Mutating a nanobody against a bacterial Lrp/AsnC family transcriptional regulator

Target, the regulator (possibly a single domain of it): MTVQAYILIQTDVGKAADVAKAIAALKGVTQSEDVTGPYDVIVRAEARSVDELGRLVIAEVQALEGISRTLTCPVVHI

Starting binder, a nanobody: EVQLVESGGGLVQAGGSLRLSCVASGITVSTAYLAWYRQPPGNERDWVATIFRSVTGYADSVKGRFTVSRDNAKNTLYLQMNSLEPEDTATYYCWDYERRIWGQGTLVTVSS

Modelled complex:
Amino acid sequence: MTVQAYILIQTDVGKAADVAKAIAALKGVTQSEDVTGPYDVIVRAEARSVDELGRLVIAEVQALEGISRTLTCPVVHI
Amino acid sequence: EVQLVESGGGLVQAGGSLRLSCVASGITVSTAYLAWYRQPPGNERDWVATIFRSVTGYADSVKGRFTVSRDNAKNTLYLQMNSLEPEDTATYYCWDYERRIWGQGTLVTVSS
């Protein structure tokens, strides 16, 4: 059983492409793209549990310098 | 052939400093996506620091004490470790995220 989420990321000016590529190689990340709009990078990630997903967001994504804000949007299946 | 070789580990007293080196072959350090991990005795490997282009990152437990850097002319990744604590005792490994390869590790022992 896996959980999925999208992570919306704001970066410091000029860092979106580097941040997107850095995140793309992290375990559990299935997509990572720099985008236009109110956020700079959109990430799709999956993990075996909500706790593992939270550890990815906190320990590896949010710890990167050049990220100013993250918003985690768990995927729902209705 | 792609290879990562760590060195610079040793015994150091608490409060001391060490600089670890990771020399790369077959990888260009200036463009590579590299990290330091550490494995304390009897524990799993934990992330320490990451460097990729203009992006760096640090685990909370080392932030402000450790600095990752590189010397492109020597094709070498560094980890400067200051204010060392006994809890920093571990084997330190460098990691290439894209190629999924580890170095052989270098042991750091911090005594009180």
């Amino acid at each position: 059983m896996t959980v999925q989420a999208y992570i919306l990321i704001q970066t410091d000016v000029g860092k979106a492409a580097d941040v997107a590529k850095a995140i793309a190689a992290l375990k559990g990340v299935t997509q990572s793209e720099d985008v236009t709009g109110p956020y700079d990078v959109i990430v799709r990630a999956e993990a075996r549990s909500v706790d593992e997903l939270g550890r990815l967001v906190i320990a590896e994504v949010q710890a990167l310098e050049g990220i100013s804000r993250t918003l985690t949007c768990p995927v729902v299946h209705i | 052939e792609v290879q990562l070789v760590e060195s610079g580990g040793g015994l150091v007293q608490a409060g001391g400093s060490l600089r670890l080196s990771c020399v790369a072959s077959g990888i260009t350090v200036s463009t590579a996506y590299l990290a330091w991990y550490r494995q304390p005795p009897g524990n799993e490997r934990d992330w320490v620091a990451t460097i990729f282009r203009s992006v760096t990152g640090y685990a909370d437990s080392v932030k402000g004490r450790f600095t990752v850097s590189r010397d492109n002319a020597k094709n070498t990744l560094y980890l400067q470790m200051n204010s060392l604590e006994p809890e920093d005792t571990a084997t330190y490994y460098c990691w290439d995220y894209e190629r999924r390869i580890w170095g052989q590790g270098t042991l750091v022992t911090v005594s009180s």

The site on the target comprises a helical stretch from Lys15 to Ala25, the following loop residues Leu26 and Lys27, Arg48 in another loop, and a patch running from helical Ala59, Glu60 and Ala63 into Leu64 and Glu65. Numbering is sequential along each chain and follows no antibody scheme. Nothing here has been assayed; all structures and effects on binding are a model's predictions. Each step is compared with the best design so far, called the reference.

Step 1. Tyr33Val + Ala59Tyr changes the binder's CDR1 and CDR2 loops. The starting design has no reliable pose, so the old residues have no contacts to report. Introducing the pair is predicted to raise binding, and the variant becomes the reference. Val33 now rests against target Lys21, and binder Tyr59 against target Ala59. Both may supply useful nonpolar contact, but their contributions cannot be separated.

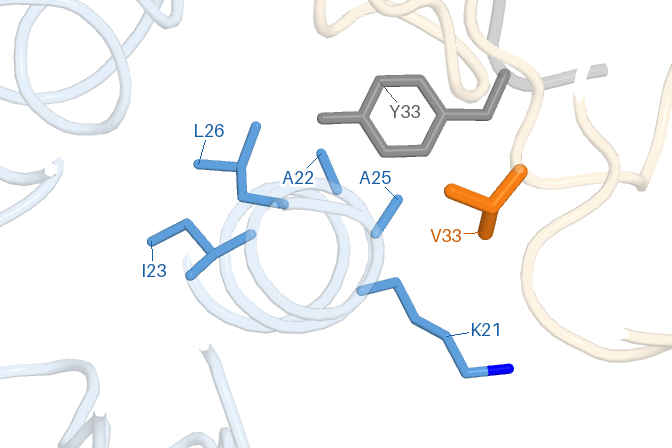
Tyr33Val near target Lys21, Ala22 and Ala25, with the old side chain gray, the new one orange and target residues blue. Only one of the repeated predictions is pictured each time, with dashes for its possible hydrogen bonds; the text goes by what most predictions agree on, which may be fewer bonds.

Step 2. Val55Asn replaces a CDR2 residue that sits against target Asp18, Val19 and Ala22. Modeled on its own, it appears to impair binding severely, and the reference stays. The model can no longer place the binder with confidence. A polar amide is probably a poor partner for the greasy surface of Val19 and Ala22.

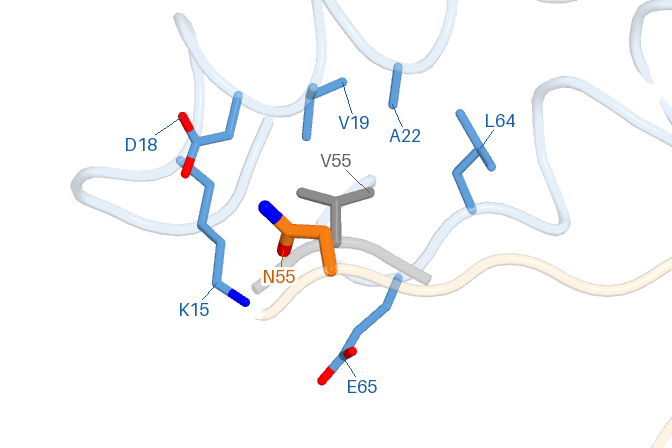
Vall55Asn laid onto the earlier design's pose, beside target Asp18, Val19 and Ala22.

Step 3. Phe52Tyr + Ser54Glu alters two CDR2 residues. Phe52 lies on target Asp18 and Lys21, while Ser54 grazes Lys15, Asp18 and Glu65. The binder ends up with about the same predicted binding, so neither mutation is kept. Tyr52 adds contact with target Ala22, Glu54 only brushes Glu65, and the binder's Arg45 backbone gains a hydrogen bond to Lys27. However, binder Arg53 and Val55 lose their packing against Asp18 and Val19, respectively. Gains and losses may cancel.

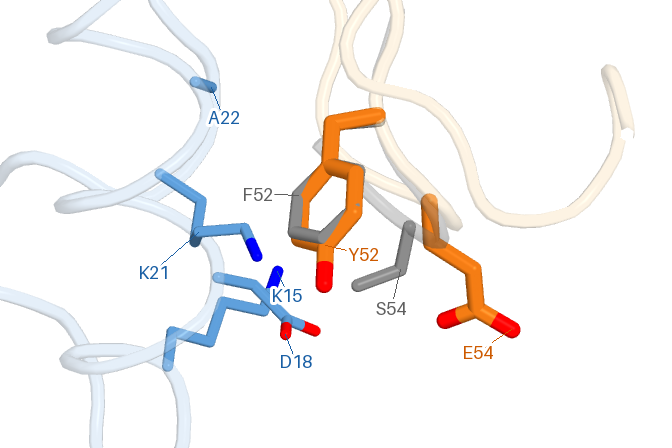
Phe52Tyr + Ser54Glu with target Lys15, Asp18, Lys21 and Ala22.

Step 4. Tyr58Val shrinks a CDR2 side chain that makes only glancing contact with target Ala59 and Ala63. Under this mutation, predicted affinity goes up, and Val58 joins the reference. The valine is just as peripheral, but its neighbors engage more: binder Tyr59 reaches target Glu60, and binder Asp60 settles against target Ala59 with a backbone-to-backbone hydrogen bond. The benefit is probably indirect, with the smaller residue letting this segment sit closer.

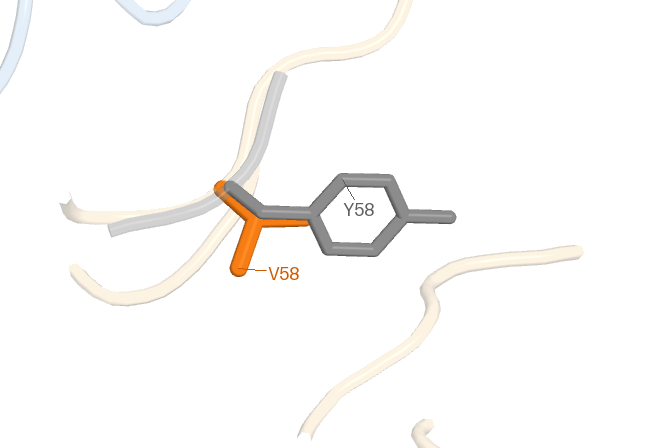
Tyr58Val, with no target residue near enough to be drawn.

Step 5. Thr56Leu changes a CDR2 residue that hydrogen-bonds to target Glu65 both backbone to backbone and through a side chain. In this variant, the binder's modeled hold is essentially unchanged, and the reference keeps threonine. Leu56 preserves the backbone bond and trades the other for packing on Glu65, while binder Thr50 loses contact with target Ala22. This suggests that the backbone matters more here than the hydroxyl.

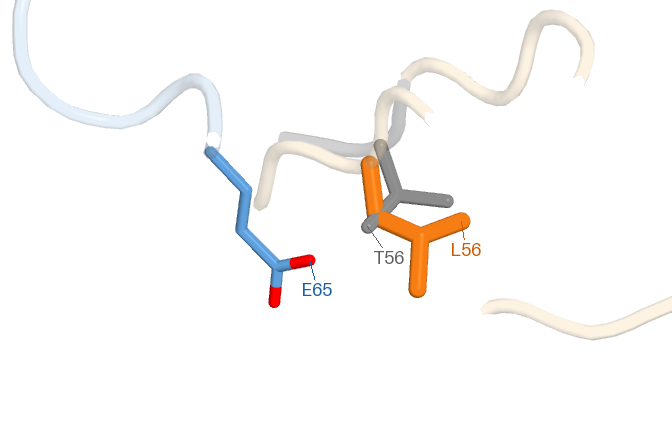
Thr56Leu beside target Glu65.

Step 6. Phe52Val + Val55Leu replaces the binder's ring on target Asp18 and Lys21, and its valine on Asp18, Val19 and Ala22. Introducing these is expected to lower binding, so both are dropped. Val52 touches Asp18 and Ala22 but not Lys21, and Leu55 exchanges Ala22 for Glu65. Binder Glu98 also loses its salt bridge to Lys21, and binder Tyr37 its hydrogen bond to the Lys27 backbone. Both positions stay hydrophobic, so shape is the likely problem.

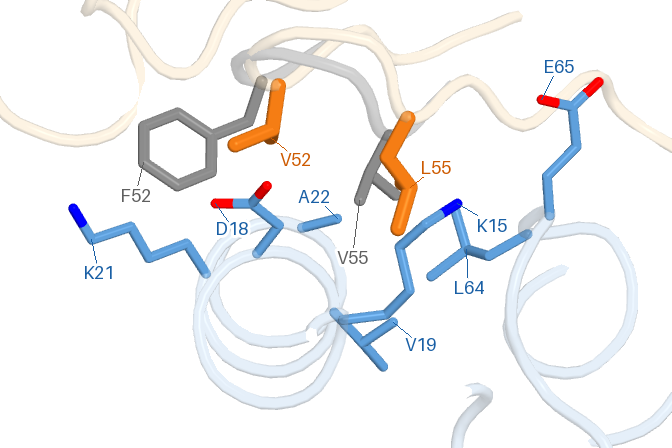
Phe52Val + Val55Leu among target Asp18, Val19, Lys21, Ala22 and Glu65.

Step 7. Gly57Ser + Glu98Lys adds a side chain in CDR2, where glycine skims target Ala63 and Leu64, and reverses the charge of the CDR3 residue paired with target Lys21. What is modeled here appears to impair binding badly, and the reference stands. No dependable pose remains. Lys98 could repel Lys21, and Ser57 could crowd the target; either might be enough.

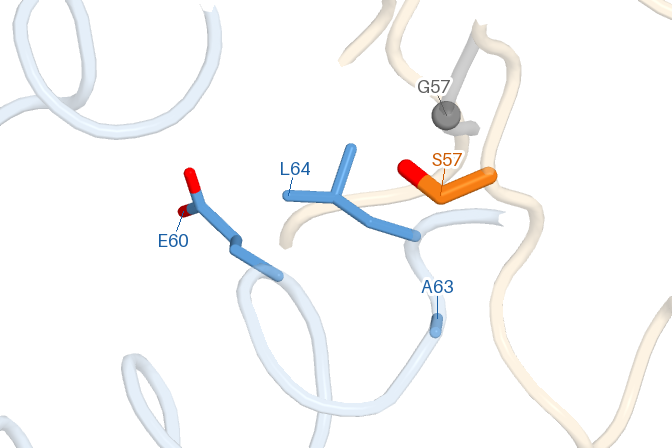
Gly57Ser near target Glu60, Ala63 and Leu64.

Step 8. Arg53Ser + Tyr59Phe falls within CDR2, where Arg53 packs against and forms a salt bridge with target Asp18, and Tyr59 covers target Ala59 and Glu60. With this pair, the binder ends up binding worse in the model, and it is set aside. Ser53 still touches Asp18 but offers only a neutral hydrogen bond, whereas Phe59 keeps both of the tyrosine's contacts. The missing charge pair is the likelier cause, though neither mutation is tested alone.

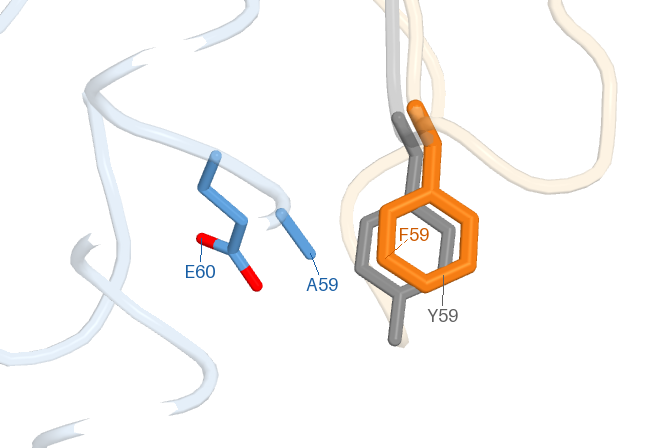
Tyr59Phe against target Ala59 and Glu60.

Step 9. Gly57Asp + Tyr59Ala puts an acid at the binder position next to target Ala63 and Leu64, and removes the ring lying on target Ala59 and Glu60. Under these mutations, computed affinity falls sharply, leaving the reference as it is. The binder's placement becomes uncertain. Aspartate may fit badly near a patch flanked by target glutamates, and alanine presumably cannot replace the ring's surface.

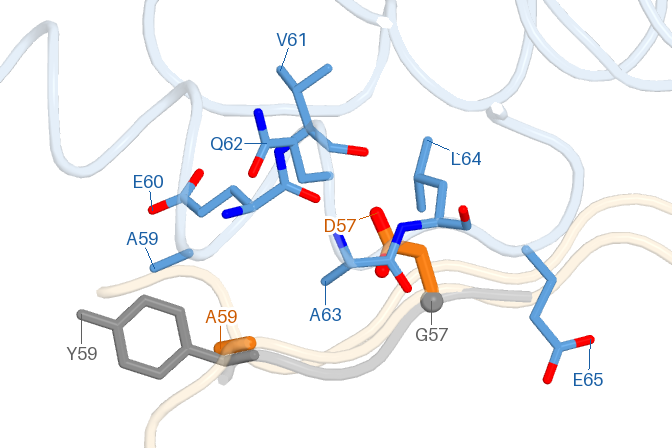
Gly57Asp + Tyr59Ala laid onto the earlier design's pose, along target Ala59 to Glu65.

Step 10. Gly57Lys changes only the binder glycine that lightly touches target Ala63 and Leu64. In this variant, the predicted hold is far weaker, so glycine stays. The model finds no convincing pose, and this time position 57 alone is responsible. Since the serine and aspartate variants also lose their poses, the likely issue is a lack of room, or a backbone shape that favors glycine. A residue can matter even when it makes little contact.

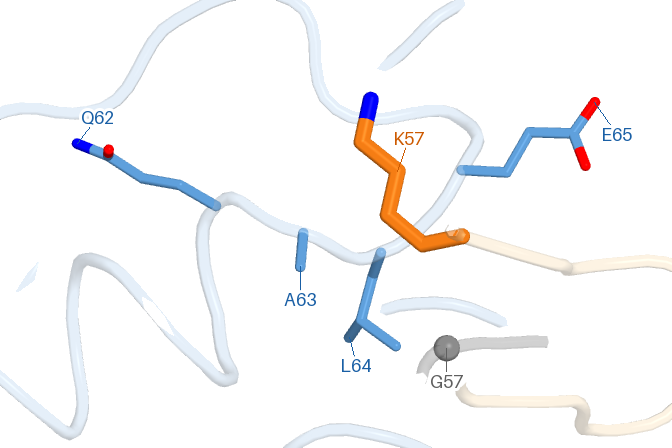
Gly57Lys beside target Gln62, Ala63, Leu64 and Glu65.

Step 11. Ser54Asp + Thr56Pro replaces the binder serine at the edge of target Lys15 and Asp18, and the threonine bonded to Glu65. Introducing both is predicted to lower binding steeply, and neither is kept. The complex has no well-defined arrangement. Proline lacks an amide hydrogen and restricts the backbone, so it may break the backbone pairing that leucine preserves in step 5. Asp54 may also repel target Asp18.

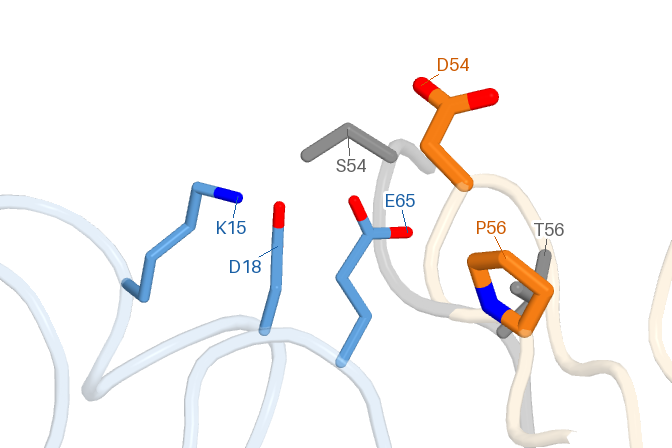
Ser54Asp + Thr56Pro with target Lys15, Asp18 and Glu65.

Step 12. Arg53Gly + Ser54Lys removes the binder's salt-bridge partner for target Asp18 and places a positive charge where serine grazes Lys15 and Asp18. Modeled together, they appear to impair binding greatly, and the reference is retained. No trustworthy pose emerges. Moving the charge along by one residue apparently cannot substitute for the arginine; glycine may loosen the loop, and Lys54 may repel target Lys15.

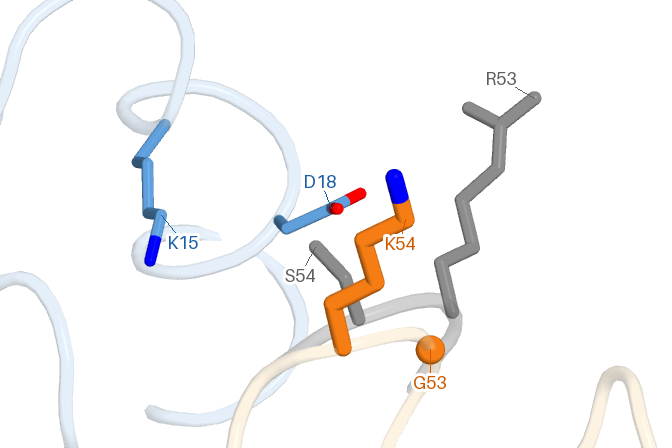
Arg53Gly + Ser54Lys near target Lys15 and Asp18.

Step 13. Arg53Tyr + Gly57Asn swaps the binder arginine on target Asp18 for a ring, and the glycine by Ala63 and Leu64 for an amide. Here the binder ends up with much worse predicted binding, and the variant is discarded. Its position on the target is unresolved. Losing the charge pair and adding bulk at 57 would both fit earlier steps, so the blame cannot be divided.

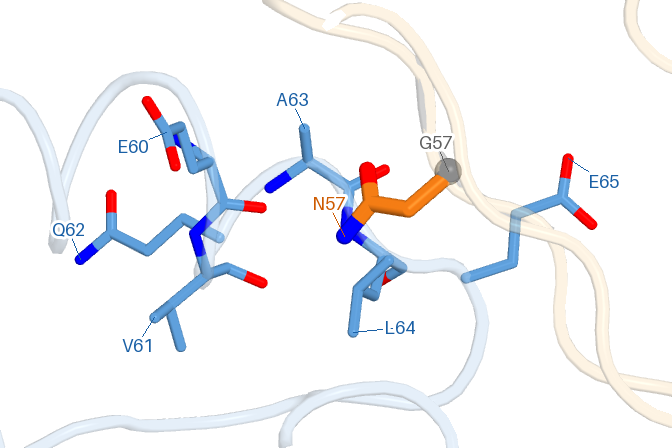
Gly57Asn laid onto the earlier design's pose, along target Glu60 to Glu65.

Step 14. Val55Lys + Tyr97Pro changes the CDR2 valine on target Asp18, Val19 and Ala22, and a CDR3 tyrosine resting on target Ala24 and Ala25. Under this pair, modeled affinity drops a long way, so the reference carries on. The model cannot settle on a pose. Lysine at 55 probably suits the nonpolar surface no better than asparagine does, and proline may distort CDR3.

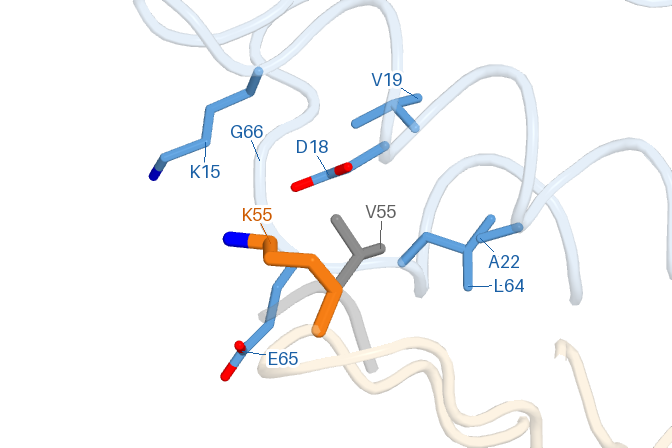
Val55Lys among target Asp18, Val19, Ala22 and Leu64.

Step 15. Phe52Tyr + Tyr97Val adds a hydroxyl to the binder ring on target Asp18 and Lys21, and shrinks the residue on Ala24 and Ala25. In this variant, the predicted hold is far stronger, and it becomes the reference. Tyr52 extends to Ala22, while Val97 keeps both alanine contacts. Binder Asp46 gains a salt bridge to target Lys27, and binder Thr50 now meets Ala25. A compact valine may let the helix nestle closer. Tyr52 brings no net gain alongside Glu54 in step 3, but that does not establish which mutation helps here.

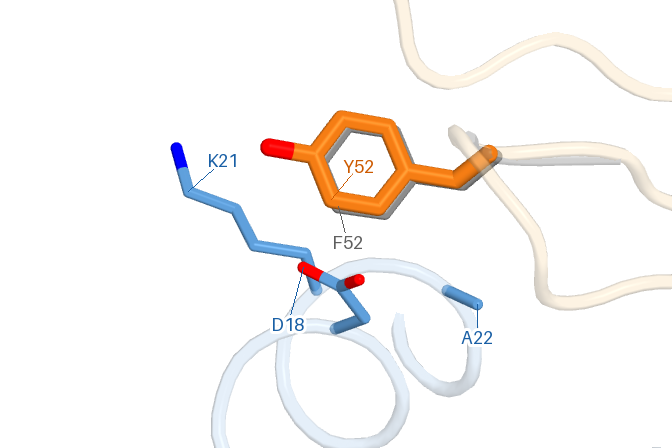
Phe52Tyr against target Asp18, Lys21 and Ala22.

Step 16. Ser54Phe + Tyr59Met replaces a binder serine that now hydrogen-bonds to target Lys15, and the tyrosine on target Ala59 and Glu60. Introducing them is expected to lower binding, and they are not carried forward. Phe54 gives up the hydrogen bond and merely grazes Glu65, while Met59 makes no lasting contact. Either loss could explain the decline.

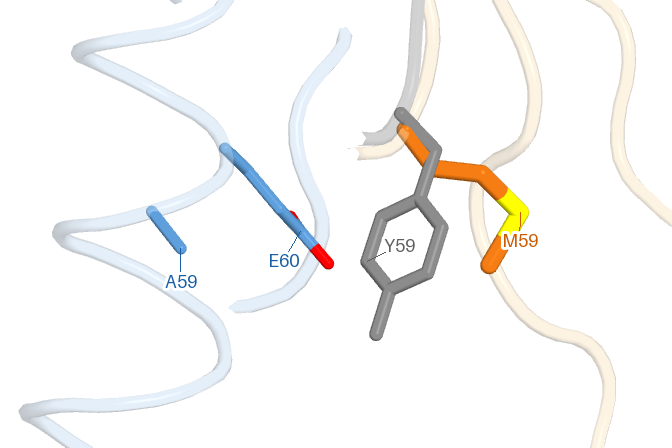
Tyr59Met near target Ala59 and Glu60.

Step 17. Ala35Val + Tyr52Phe enlarges a CDR1 residue that just reaches target Ala25, and removes the hydroxyl from the binder ring on Asp18, Lys21 and Ala22. In the model, this appears to impair binding severely, and the reference is unchanged. Confidence in the pose disappears. Earlier references dock with Phe52, so crowding by Val35 is plausible, although the hydroxyl may matter more once Val97 is present.

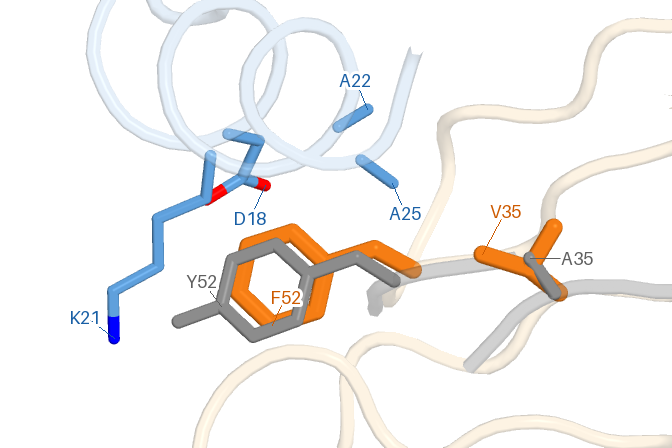
Ala35Val + Tyr52Phe with target Asp18, Lys21, Ala22 and Ala25.

Step 18. Tyr52Arg + Ser54Tyr replaces the binder ring on target Asp18, Lys21 and Ala22, and the serine bonded to Lys15. With these, the binder ends up binding far worse by prediction, and both are dropped. No credible pose is found. Arginine may be repelled by Lys21, and tyrosine may be too bulky to take over the serine's role.

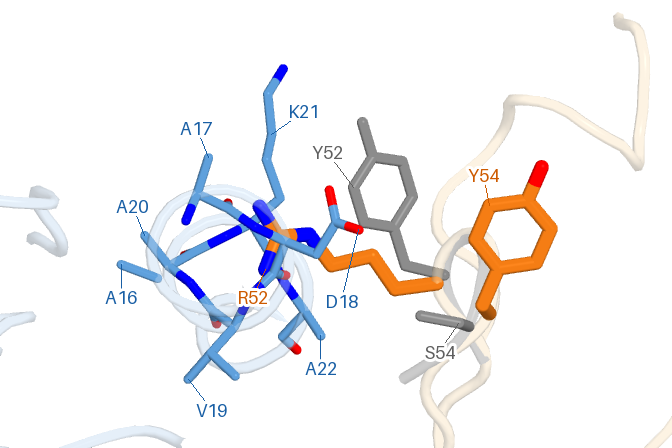
Tyr52Arg + Ser54Tyr laid onto the earlier design's pose, along target Ala16 to Ala22.

The best design overall comes from step 15 and carries Tyr33Val + Phe52Tyr + Tyr58Val + Ala59Tyr + Tyr97Val. It is predicted to bind far better than the start, with a confidently modeled interface.

Final binder: EVQLVESGGGLVQAGGSLRLSCVASGITVSTAVLAWYRQPPGNERDWVATIYRSVTGVYDSVKGRFTVSRDNAKNTLYLQMNSLEPEDTATYYCWDVERRIWGQGTLVTVSS

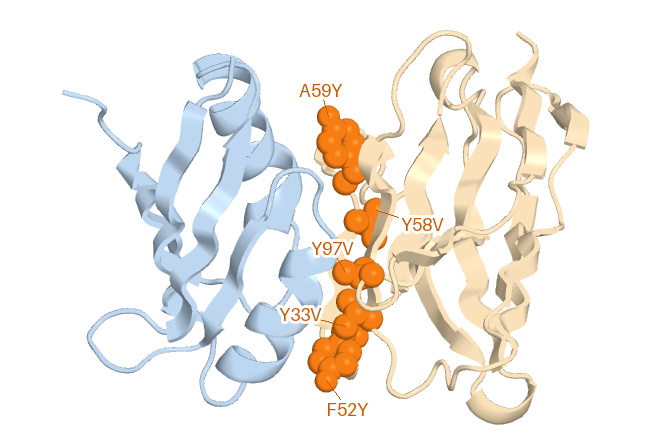
The whole final complex, with the target pale blue, the binder pale orange and side chains that differ from the start as orange spheres.

Against the target's Lys15 to Ala25 helix, the predictions favor compact nonpolar side chains at binder positions 33, 55 and 97, with a ring at 52, tyrosine in the best design. Polar partners surround these: binder Arg53 for target Asp18, Glu98 for Lys21, and Ser54 for Lys15. The binder's framework contributes too, with Glu44 and Asp46 pairing with target Lys27, Glu44 also reaching Arg48, and Tyr37 bonding to the backbone of Ala25 and Lys27, though none of these is mutated.

On the second patch, the predictions favor an aromatic ring at binder 59, valine over tyrosine at 58, glycine at 57, and backbone hydrogen bonds from binder 56 and 60 to target Glu65 and Ala59. Binder Trp47 packs between the two parts of the site, touching target Leu26, Glu60, Ala63 and Leu64.

The clearest things to avoid, each seen with a single mutation, are a polar residue at binder 55 and a large side chain at 57. Paired mutations also argue, less directly, against any other side chain at 57, proline at 56 or 97, bulk at 35 or 54, and removing the charges at 53 and 98.